# Reading a minibinder interface on ribosomal protein bS6

A tyrosine stands on a β-strand of the target, offering both an aromatic ring and a hydroxyl group to whatever lies against it. The target is the small ribosomal subunit protein bS6 from Verrucomicrobiota, possibly a single domain of it, and the binder is an 81-residue helical miniprotein. Every structure and binding outcome here comes from a prediction model, and none is measured.

Target sequence: MKHYESTFILDIQGKEDGVDAAIADIKSTIEALGGKVSGTQRMDRRKFERQAGKLDHGYYLGVSFQLAPTKLGELKAKFQFDERVYRQYHLAKESKPAPTAA

Starting binder: SKEKKFDGEPLKELESFLDRFKELMKKNKKNKKKLREIKKMYDFLEDMIFNMEQADNPEEYKEWFKFIRRIAKVALKEYSQ

Co-folded model of the target and the binder:
Amino acid sequence: MKHYESTFILDIQGKEDGVDAAIADIKSTIEALGGKVSGTQRMDRRKFERQAGKLDHGYYLGVSFQLAPTKLGELKAKFQFDERVYRQYHLAKESKPAPTAA
Amino acid sequence: SKEKKFDGEPLKELESFLDRFKELMKKNKKNKKKLREIKKMYDFLEDMIFNMEQADNPEEYKEWFKFIRRIAKVALKEYSQ
Repeated sequence: MKHYESTFILDIQGKEDGVDAAIADIKSTIEALGGKVSGTQRMDRRKFERQAGKLDHGYYLGVSFQLAPTKLGELKAKFQFDERVYRQYHLAKESKPAPTAA
Repeated sequence: SKEKKFDGEPLKELESFLDRFKELMKKNKKNKKKLREIKKMYDFLEDMIFNMEQADNPEEYKEWFKFIRRIAKVALKEYSQ
């Protein structure tokens, strides 16, 4: 198991209830792959000023989770063609040996 | 407006992280796959910093700063290996 800090940019096209559904699907997929979600952080809707992309608003979702490194590819593939997920970034994080129990 | 809307120290810290990403790109010029990953992350951080600069209030600005800083630190550690 490794710790990951991943960021998803969600294109919900103004469907705010779609954010909760996407969060649930991401968490469920991680768990189905044998992982464990330790936290989520949602940044509110934002405007993009860049003209290069078509998306002028998006929801940024941070997900902290544990997953076997061999399963990360399956997680990526699950959302690669999901129209709700504009981009995804996955970073491996060094494990903290003794996080405070919360 | 004209003047900075918020404290400038957070942006200076994030700019220093971007400088470290530029150094990583120089060190990895011959590793095309790794270089692409570093460039993608650099662009991602720039986009988020732009969002941070467009914050409507100090609380939103601070939340973006924390979010971006966390990602930058993790990415720098990962790419420095």

That tyrosine is the target's Y60. At the outset, the binder's helix 2 meets it through F44, M48 and N51, and helix 3 through W64 and F67. Each variant is made from the working design, the best so far, and compared with it. Substitutions always refer to the binder.

## 1. E63M/V74A/E78K

Problem: What follows when helix 3 takes E63M/V74A/E78K, losing one charge, shortening a valine and reversing another charge?

Solution: The calculation disfavors this variant. Beforehand, E63 touches the target's M43, V74 lies against its L91 and K93, and E78 hydrogen-bonds to its A92 backbone. Alanine offers less surface and lysine cannot accept a hydrogen bond, but the variant has no reliable placement and the blame cannot be divided.

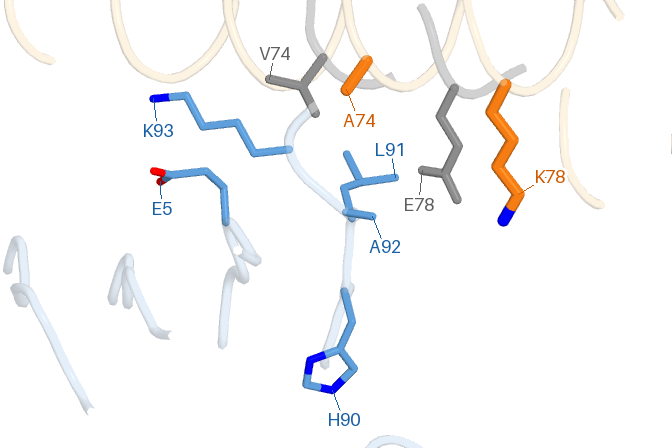
V74A and E78K near the target's L91, A92 and K93, with old side chains gray, new ones orange and target residues blue. Each close-up shows one of several predicted models, with close polar atoms joined by dashes; a bond that most other predictions lack is treated as absent in the text.

## 2. N51M/I71L/E78D

Problem: How does N51M/I71L/E78D fare, with one substitution in helix 2 and two in helix 3?

Solution: It brings a large predicted loss. N51 gives up its hydrogen bond to the target's Y60, I71 only grazes the target's T7 and L91, and aspartate shortens the reach of E78. The model cannot settle on a complex, and any of the three could be responsible.

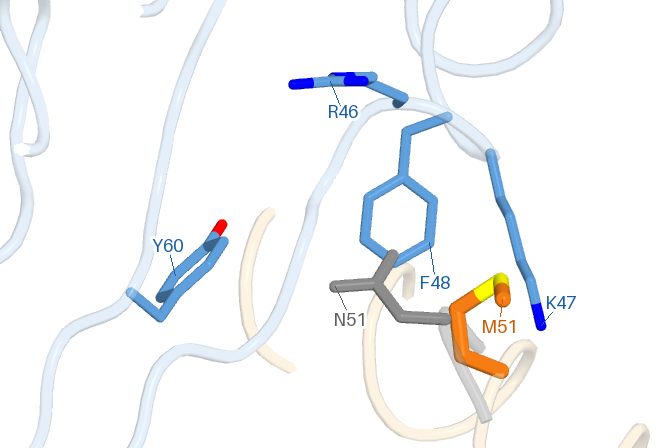
N51M beside the target's R46, F48 and Y60.

## 3. F67T

Problem: What happens when F67T puts a small polar side chain in place of a ring in helix 3?

Solution: The substitution is predicted to be very harmful. F67 spreads across the target's T7, Q41, M43, Y60 and G62, and with threonine the docking becomes uncertain. Glycine has no side chain, so the ring probably fills a hollow over G62 that threonine leaves empty.

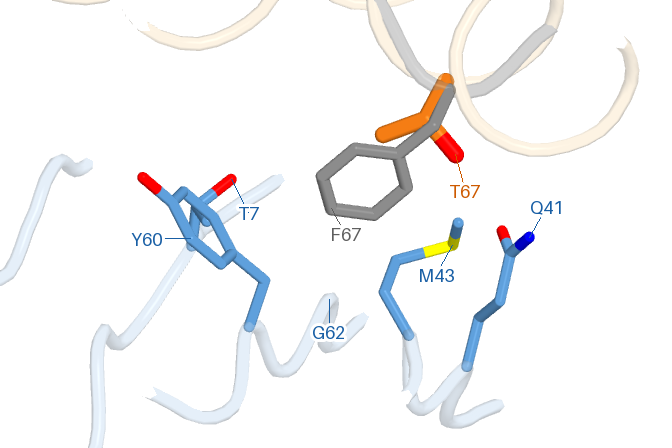
F67T, overlaid on the earlier pose, with the target's M43, Y60 and G62.

## 4. I71Y/V74F/E78F

Problem: What comes of lining helix 3 with aromatic rings through I71Y/V74F/E78F?

Solution: The calculation strongly disfavors it and finds no dependable arrangement. All three original residues lie by the target's L91. The rings may crowd this patch, and phenylalanine also lacks the carboxylate with which E78 engages the target's backbone.

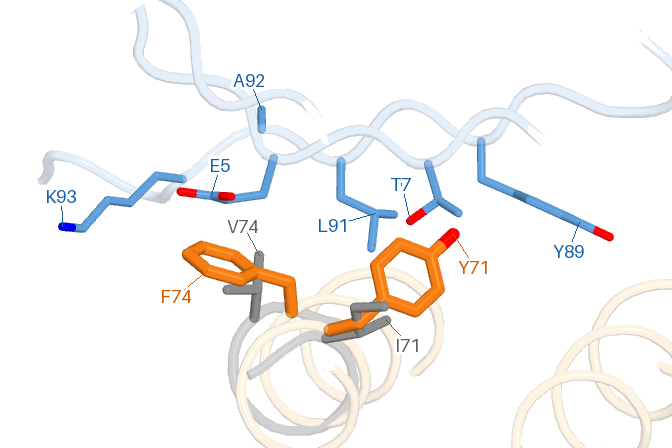
V74F and I71Y near the target's T7, Y89 and L91.

## 5. E46L/E78K/Q81L

Problem: How does the binder respond to E46L/E78K/Q81L, spanning helix 2, helix 3 and the C-terminus?

Solution: The result is a predicted loss, with no trustworthy docking. E46 has no lasting contact, and Q81 merely brushes the target's E94. Suspicion falls on E78K, shared with variant 1, although neither variant tests it alone.

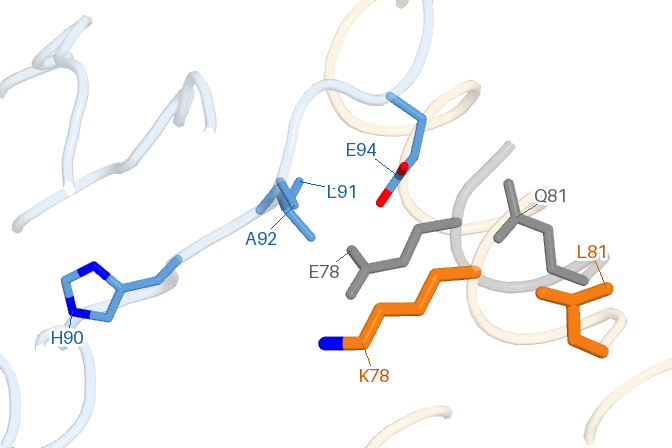
E78K and Q81L near the target's L91, A92 and E94.

## 6. N51I

Problem: What does N51I do, exchanging an amide for a branched hydrocarbon in helix 2?

Solution: It yields a predicted gain and joins the working design. Asparagine hydrogen-bonds to the target's Y60, whereas isoleucine rests against it. Covering the tyrosine seems worth more than an exposed hydrogen bond, for which water competes. Methionine is also nonpolar, but its companions in variant 2 obscure its own effect.

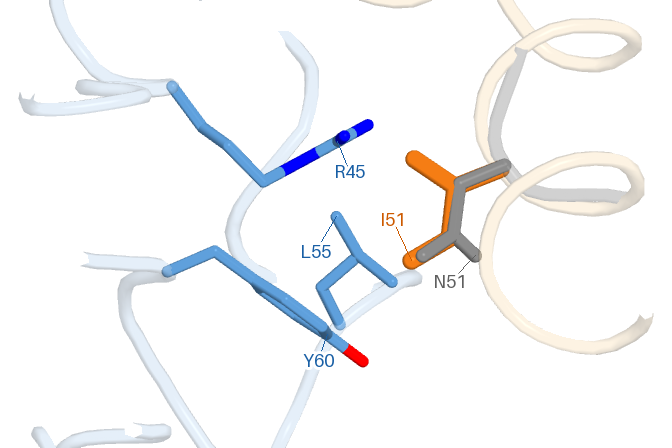
N51I with the target's R45, L55 and Y60, the old binder overlaid on the new pose.

## 7. E60Q

Problem: What is the effect of E60Q, which keeps a helix 3 side chain's shape and removes its charge?

Solution: A large loss is predicted, and the binder's placement becomes doubtful. The binder's E60 only skims the target's F48, so contacts do not explain this. The charge may matter near the target's basic loop residues.

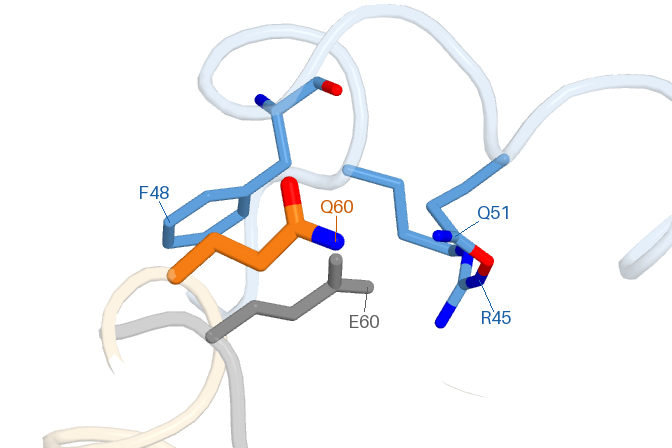
E60Q, overlaid on the earlier pose, near the target's R45, F48 and Q51.

## 8. W64E

Problem: Where does W64E lead, with an acid replacing the tryptophan of helix 3?

Solution: This variant is heavily disfavored by the calculation. W64 covers the target's M43 and Y60, and no convincing complex forms with glutamate. It probably strips away nonpolar surface while placing a charge where it is hard to solvate.

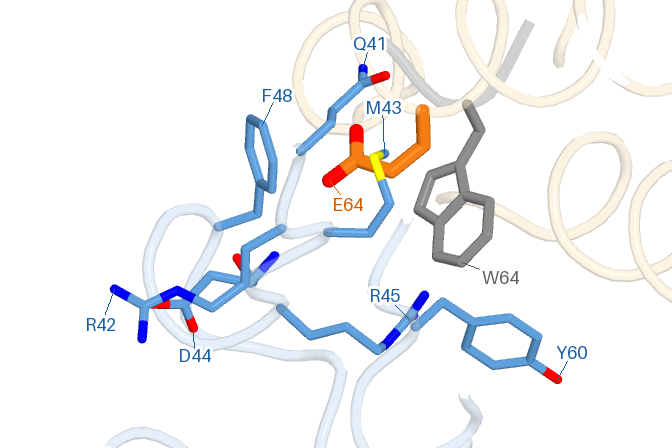
W64E, overlaid on the earlier pose, with the target's M43, F48 and Y60.

## 9. F67L/R70S/A75N

Problem: How does helix 3 take F67L/R70S/A75N?

Solution: The trio is predicted to be very harmful, leaving the docking unresolved. Leucine is smaller than the F67 ring. Serine cannot reproduce R70's salt bridge to the target's E5 and is unlikely to reach its S64. Asparagine puts a polar group where A75 meets the target's L91. Each is a plausible cost.

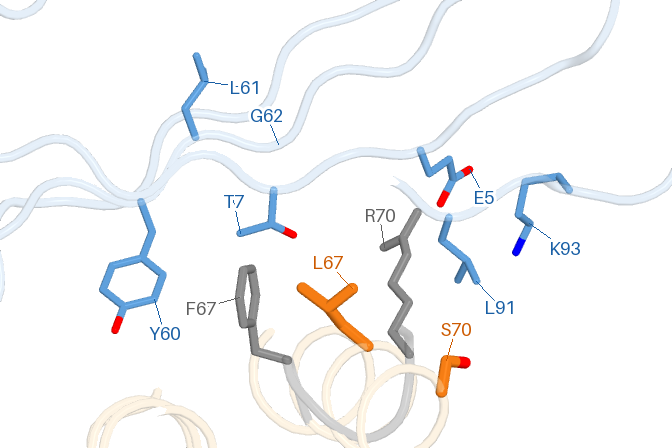
F67L and R70S near the target's E5, Y60 and G62.

## 10. D47E

Problem: What difference does D47E make, lengthening an acid in helix 2 by one methylene?

Solution: The calculation favors it, and it is carried forward alongside N51I. D47 makes no steady contact, but E47 forms a salt bridge with the target's R87. The extra length apparently brings the same charge within reach of a partner.

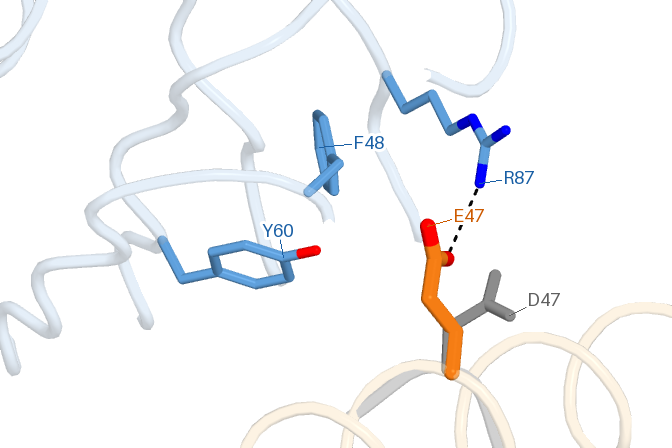
D47E with the target's Y60 and R87, the old binder overlaid on the new pose.

## 11. R70K/V74S/A75G

Problem: What results from R70K/V74S/A75G, three smaller side chains in helix 3?

Solution: The predicted loss is large, and the model cannot place the binder securely. Lysine keeps the charge of R70 but lacks the guanidinium that links the target's E5 and S64. Serine and glycine thin the nonpolar cover on the target's L91, and glycine may loosen the helix. These effects cannot be separated.

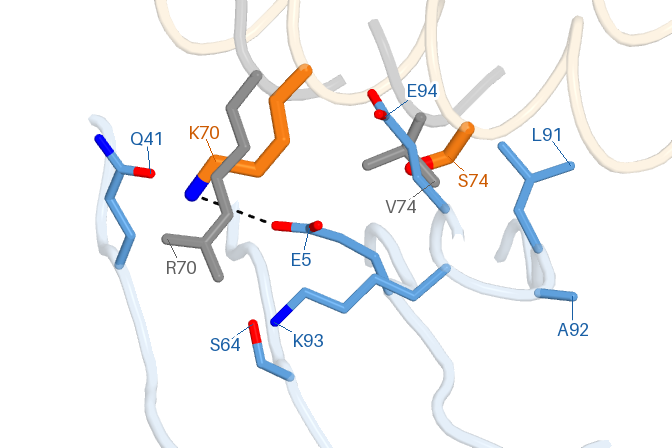
V74S and R70K near the target's E5, S64 and L91.

## 12. F44W/D56W/F67V

Problem: How does F44W/D56W/F67V perform, altering helix 2, helix 3 and the loop between them?

Solution: It is strongly disfavored by the calculation, with no credible docking. F44 lies against the target's T7, I9, Y60 and Y89, where tryptophan may be too bulky. D56 loses its salt bridge to the target's R46. F67V echoes the shrinkage in variant 3, but is not isolated here.

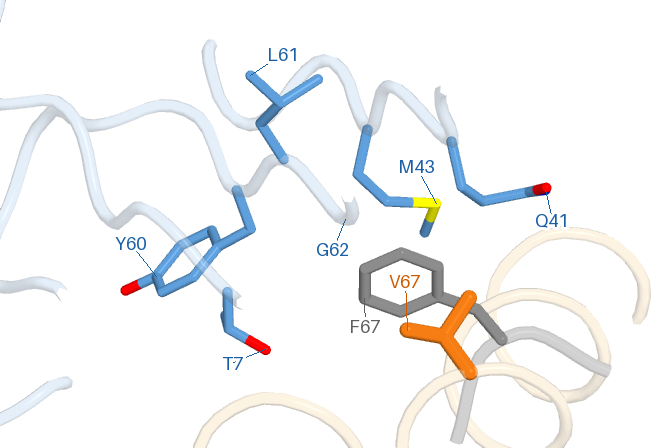
F67V among the target's Q41, M43, Y60 and G62.

## 13. D43E

Problem: What does D43E do, lengthening another acid in helix 2?

Solution: It is predicted to be harmless, with no clear gain, and is not kept. Neither side chain holds a contact with the target. Extra reach presumably counts only when a partner is nearby.

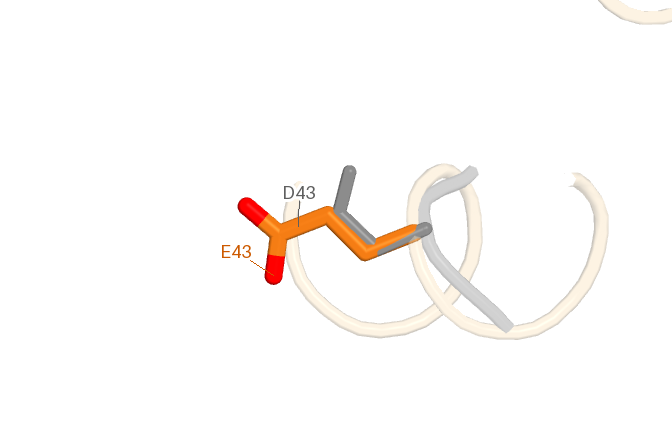
D43E, with no target residue close enough to be drawn.

## 14. E78I

Problem: What happens when E78I makes a position late in helix 3 nonpolar?

Solution: There is a large predicted loss. Isoleucine still touches the target's L91 and A92, but the hydrogen bond to the A92 backbone disappears. Elsewhere, the binder's M41 parts from the target's Y89 and V74 from its E5, while R70 draws away from its like-charged K93. The glutamate probably anchors this end of the helix, consistent with the losses in every variant that replaces it.

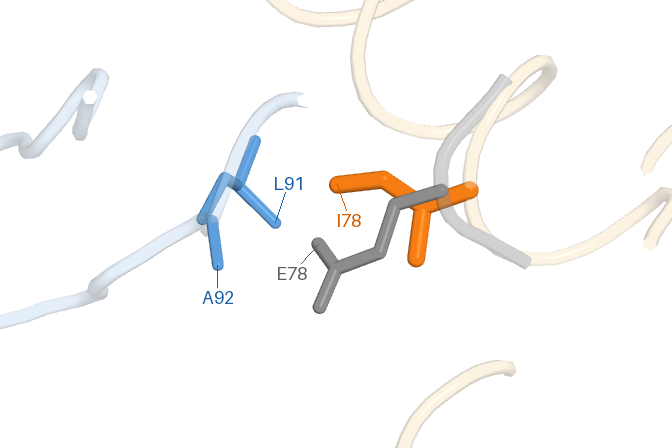
E78I beside the target's L91 and A92.

## 15. F67R

Problem: How does F67R fare, bringing a long, charged side chain to helix 3?

Solution: The calculation disfavors it sharply, and the complex is again ill-defined. Arginine has ample length, but probably cannot stand in for a nonpolar ring between the target's M43 and Y60. Together with the threonine, leucine and valine variants, this suggests that both shape and chemistry matter here.

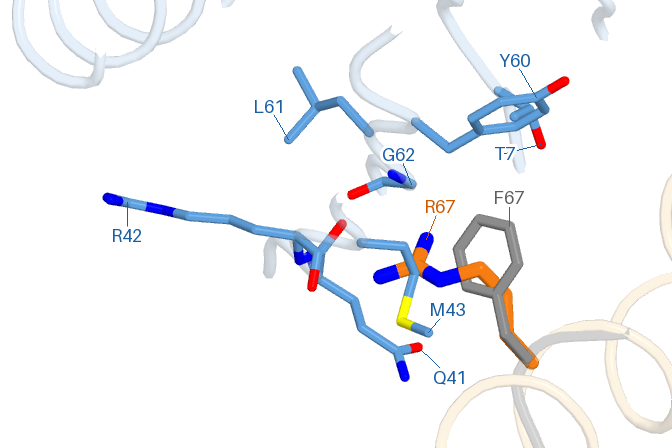
F67R, overlaid on the earlier pose, with the target's M43, Y60 and G62.

## 16. F44L/F50Y/E63R

Problem: What comes of F44L/F50Y/E63R, which trims one ring and hydroxylates another in helix 2 while reversing a charge in helix 3?

Solution: The combination is predicted to be helpful, and all three enter the working design. E63 only grazes the target's M43, whereas R63 lies along it and hydrogen-bonds to the backbone of the target's R42. L44 keeps the target's T7 and Y89 but releases its I9 and Y60, and F67 also leaves T7. Position 50 has no steady contact before or after. The new hydrogen bond is an appealing explanation, though no variant isolates it.

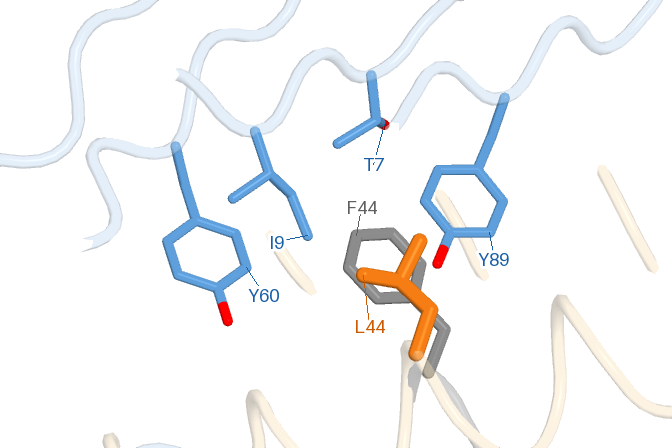
F44L with the target's T7, I9, Y60 and Y89.

## 17. E60D

Problem: What follows from E60D, which shortens a helix 3 acid while keeping its charge?

Solution: The calculation is indifferent, so the working design stands. The binder's E60 brushes the target's R46, while D60 sits near the target's like-charged D44. The binder's Y50 gains contact with the target's E49, and R70 loses its bond to the target's S64. Set beside E60Q, this hints that charge matters more than length.

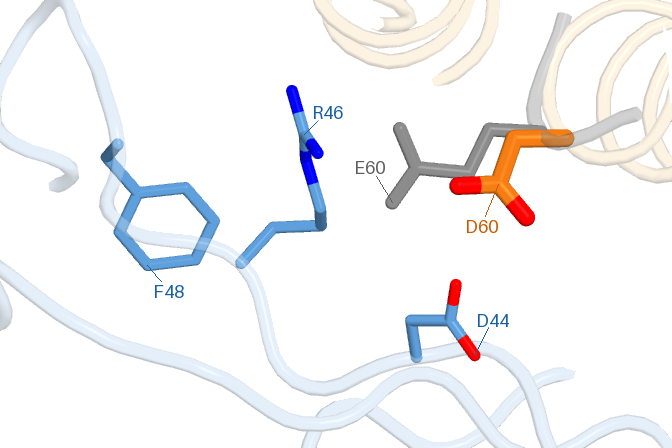
E60D near the target's D44, R46 and F48.

## 18. L44V

Problem: What is the effect of L44V, a further trim in helix 2?

Solution: It gives a predicted loss and is set aside. Valine keeps contact with the target's Y89 but no longer reaches its T7. It seems too short for the space, and its β-branching is also less suited to a helix.

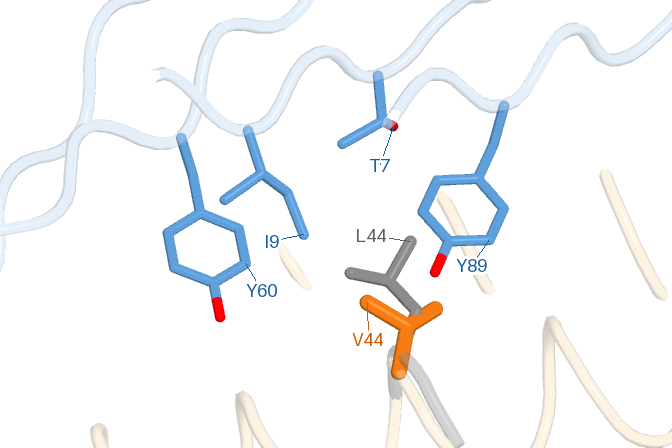
L44V with the target's T7, I9, Y60 and Y89.

## The resulting design

The best design is variant 16, which carries F44L/D47E/F50Y/N51I/E63R. It shows a large predicted gain over the start, and its interface is modelled with confidence.

Final binder: SKEKKFDGEPLKELESFLDRFKELMKKNKKNKKKLREIKKMYDLLEEMIYIMEQADNPEEYKRWFKFIRRIAKVALKEYSQ

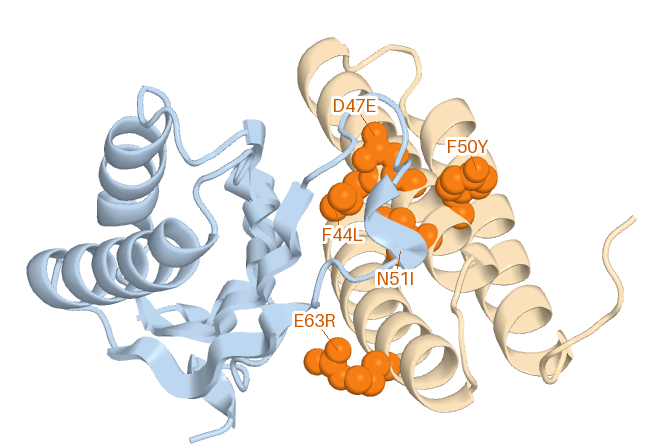
The whole final complex, with the target pale blue, the binder pale orange and side chains that differ from the start as orange spheres.

## What this target wants

The predictions favor nonpolar cover over the target's M43 and Y60, supplied by the binder's M48, I51, W64 and F67. The rings at 64 and 67 look especially hard to replace. Toward the target's Y89 and L91, the binder uses M41, L44, V74, A75 and Y79, with leucine preferred to valine at 44.

Around this core, the predictions favor polar side chains long enough to meet a partner. The binder's E47 pairs with the target's R87 and, in the final model, hydrogen-bonds to its Y60. The binder's E78 holds the target's A92 backbone, and an acid is preferred to an amide at binder position 60. Arginines at 63 and 70 reach the target's R42 backbone and its E5 and S64, respectively, although neither is tested alone.

The changes to avoid, by these calculations, are small or charged replacements for the central rings, removal of the carboxylate at 60 or 78, and wholesale enlargement or shrinkage of the side chains facing the target's L91.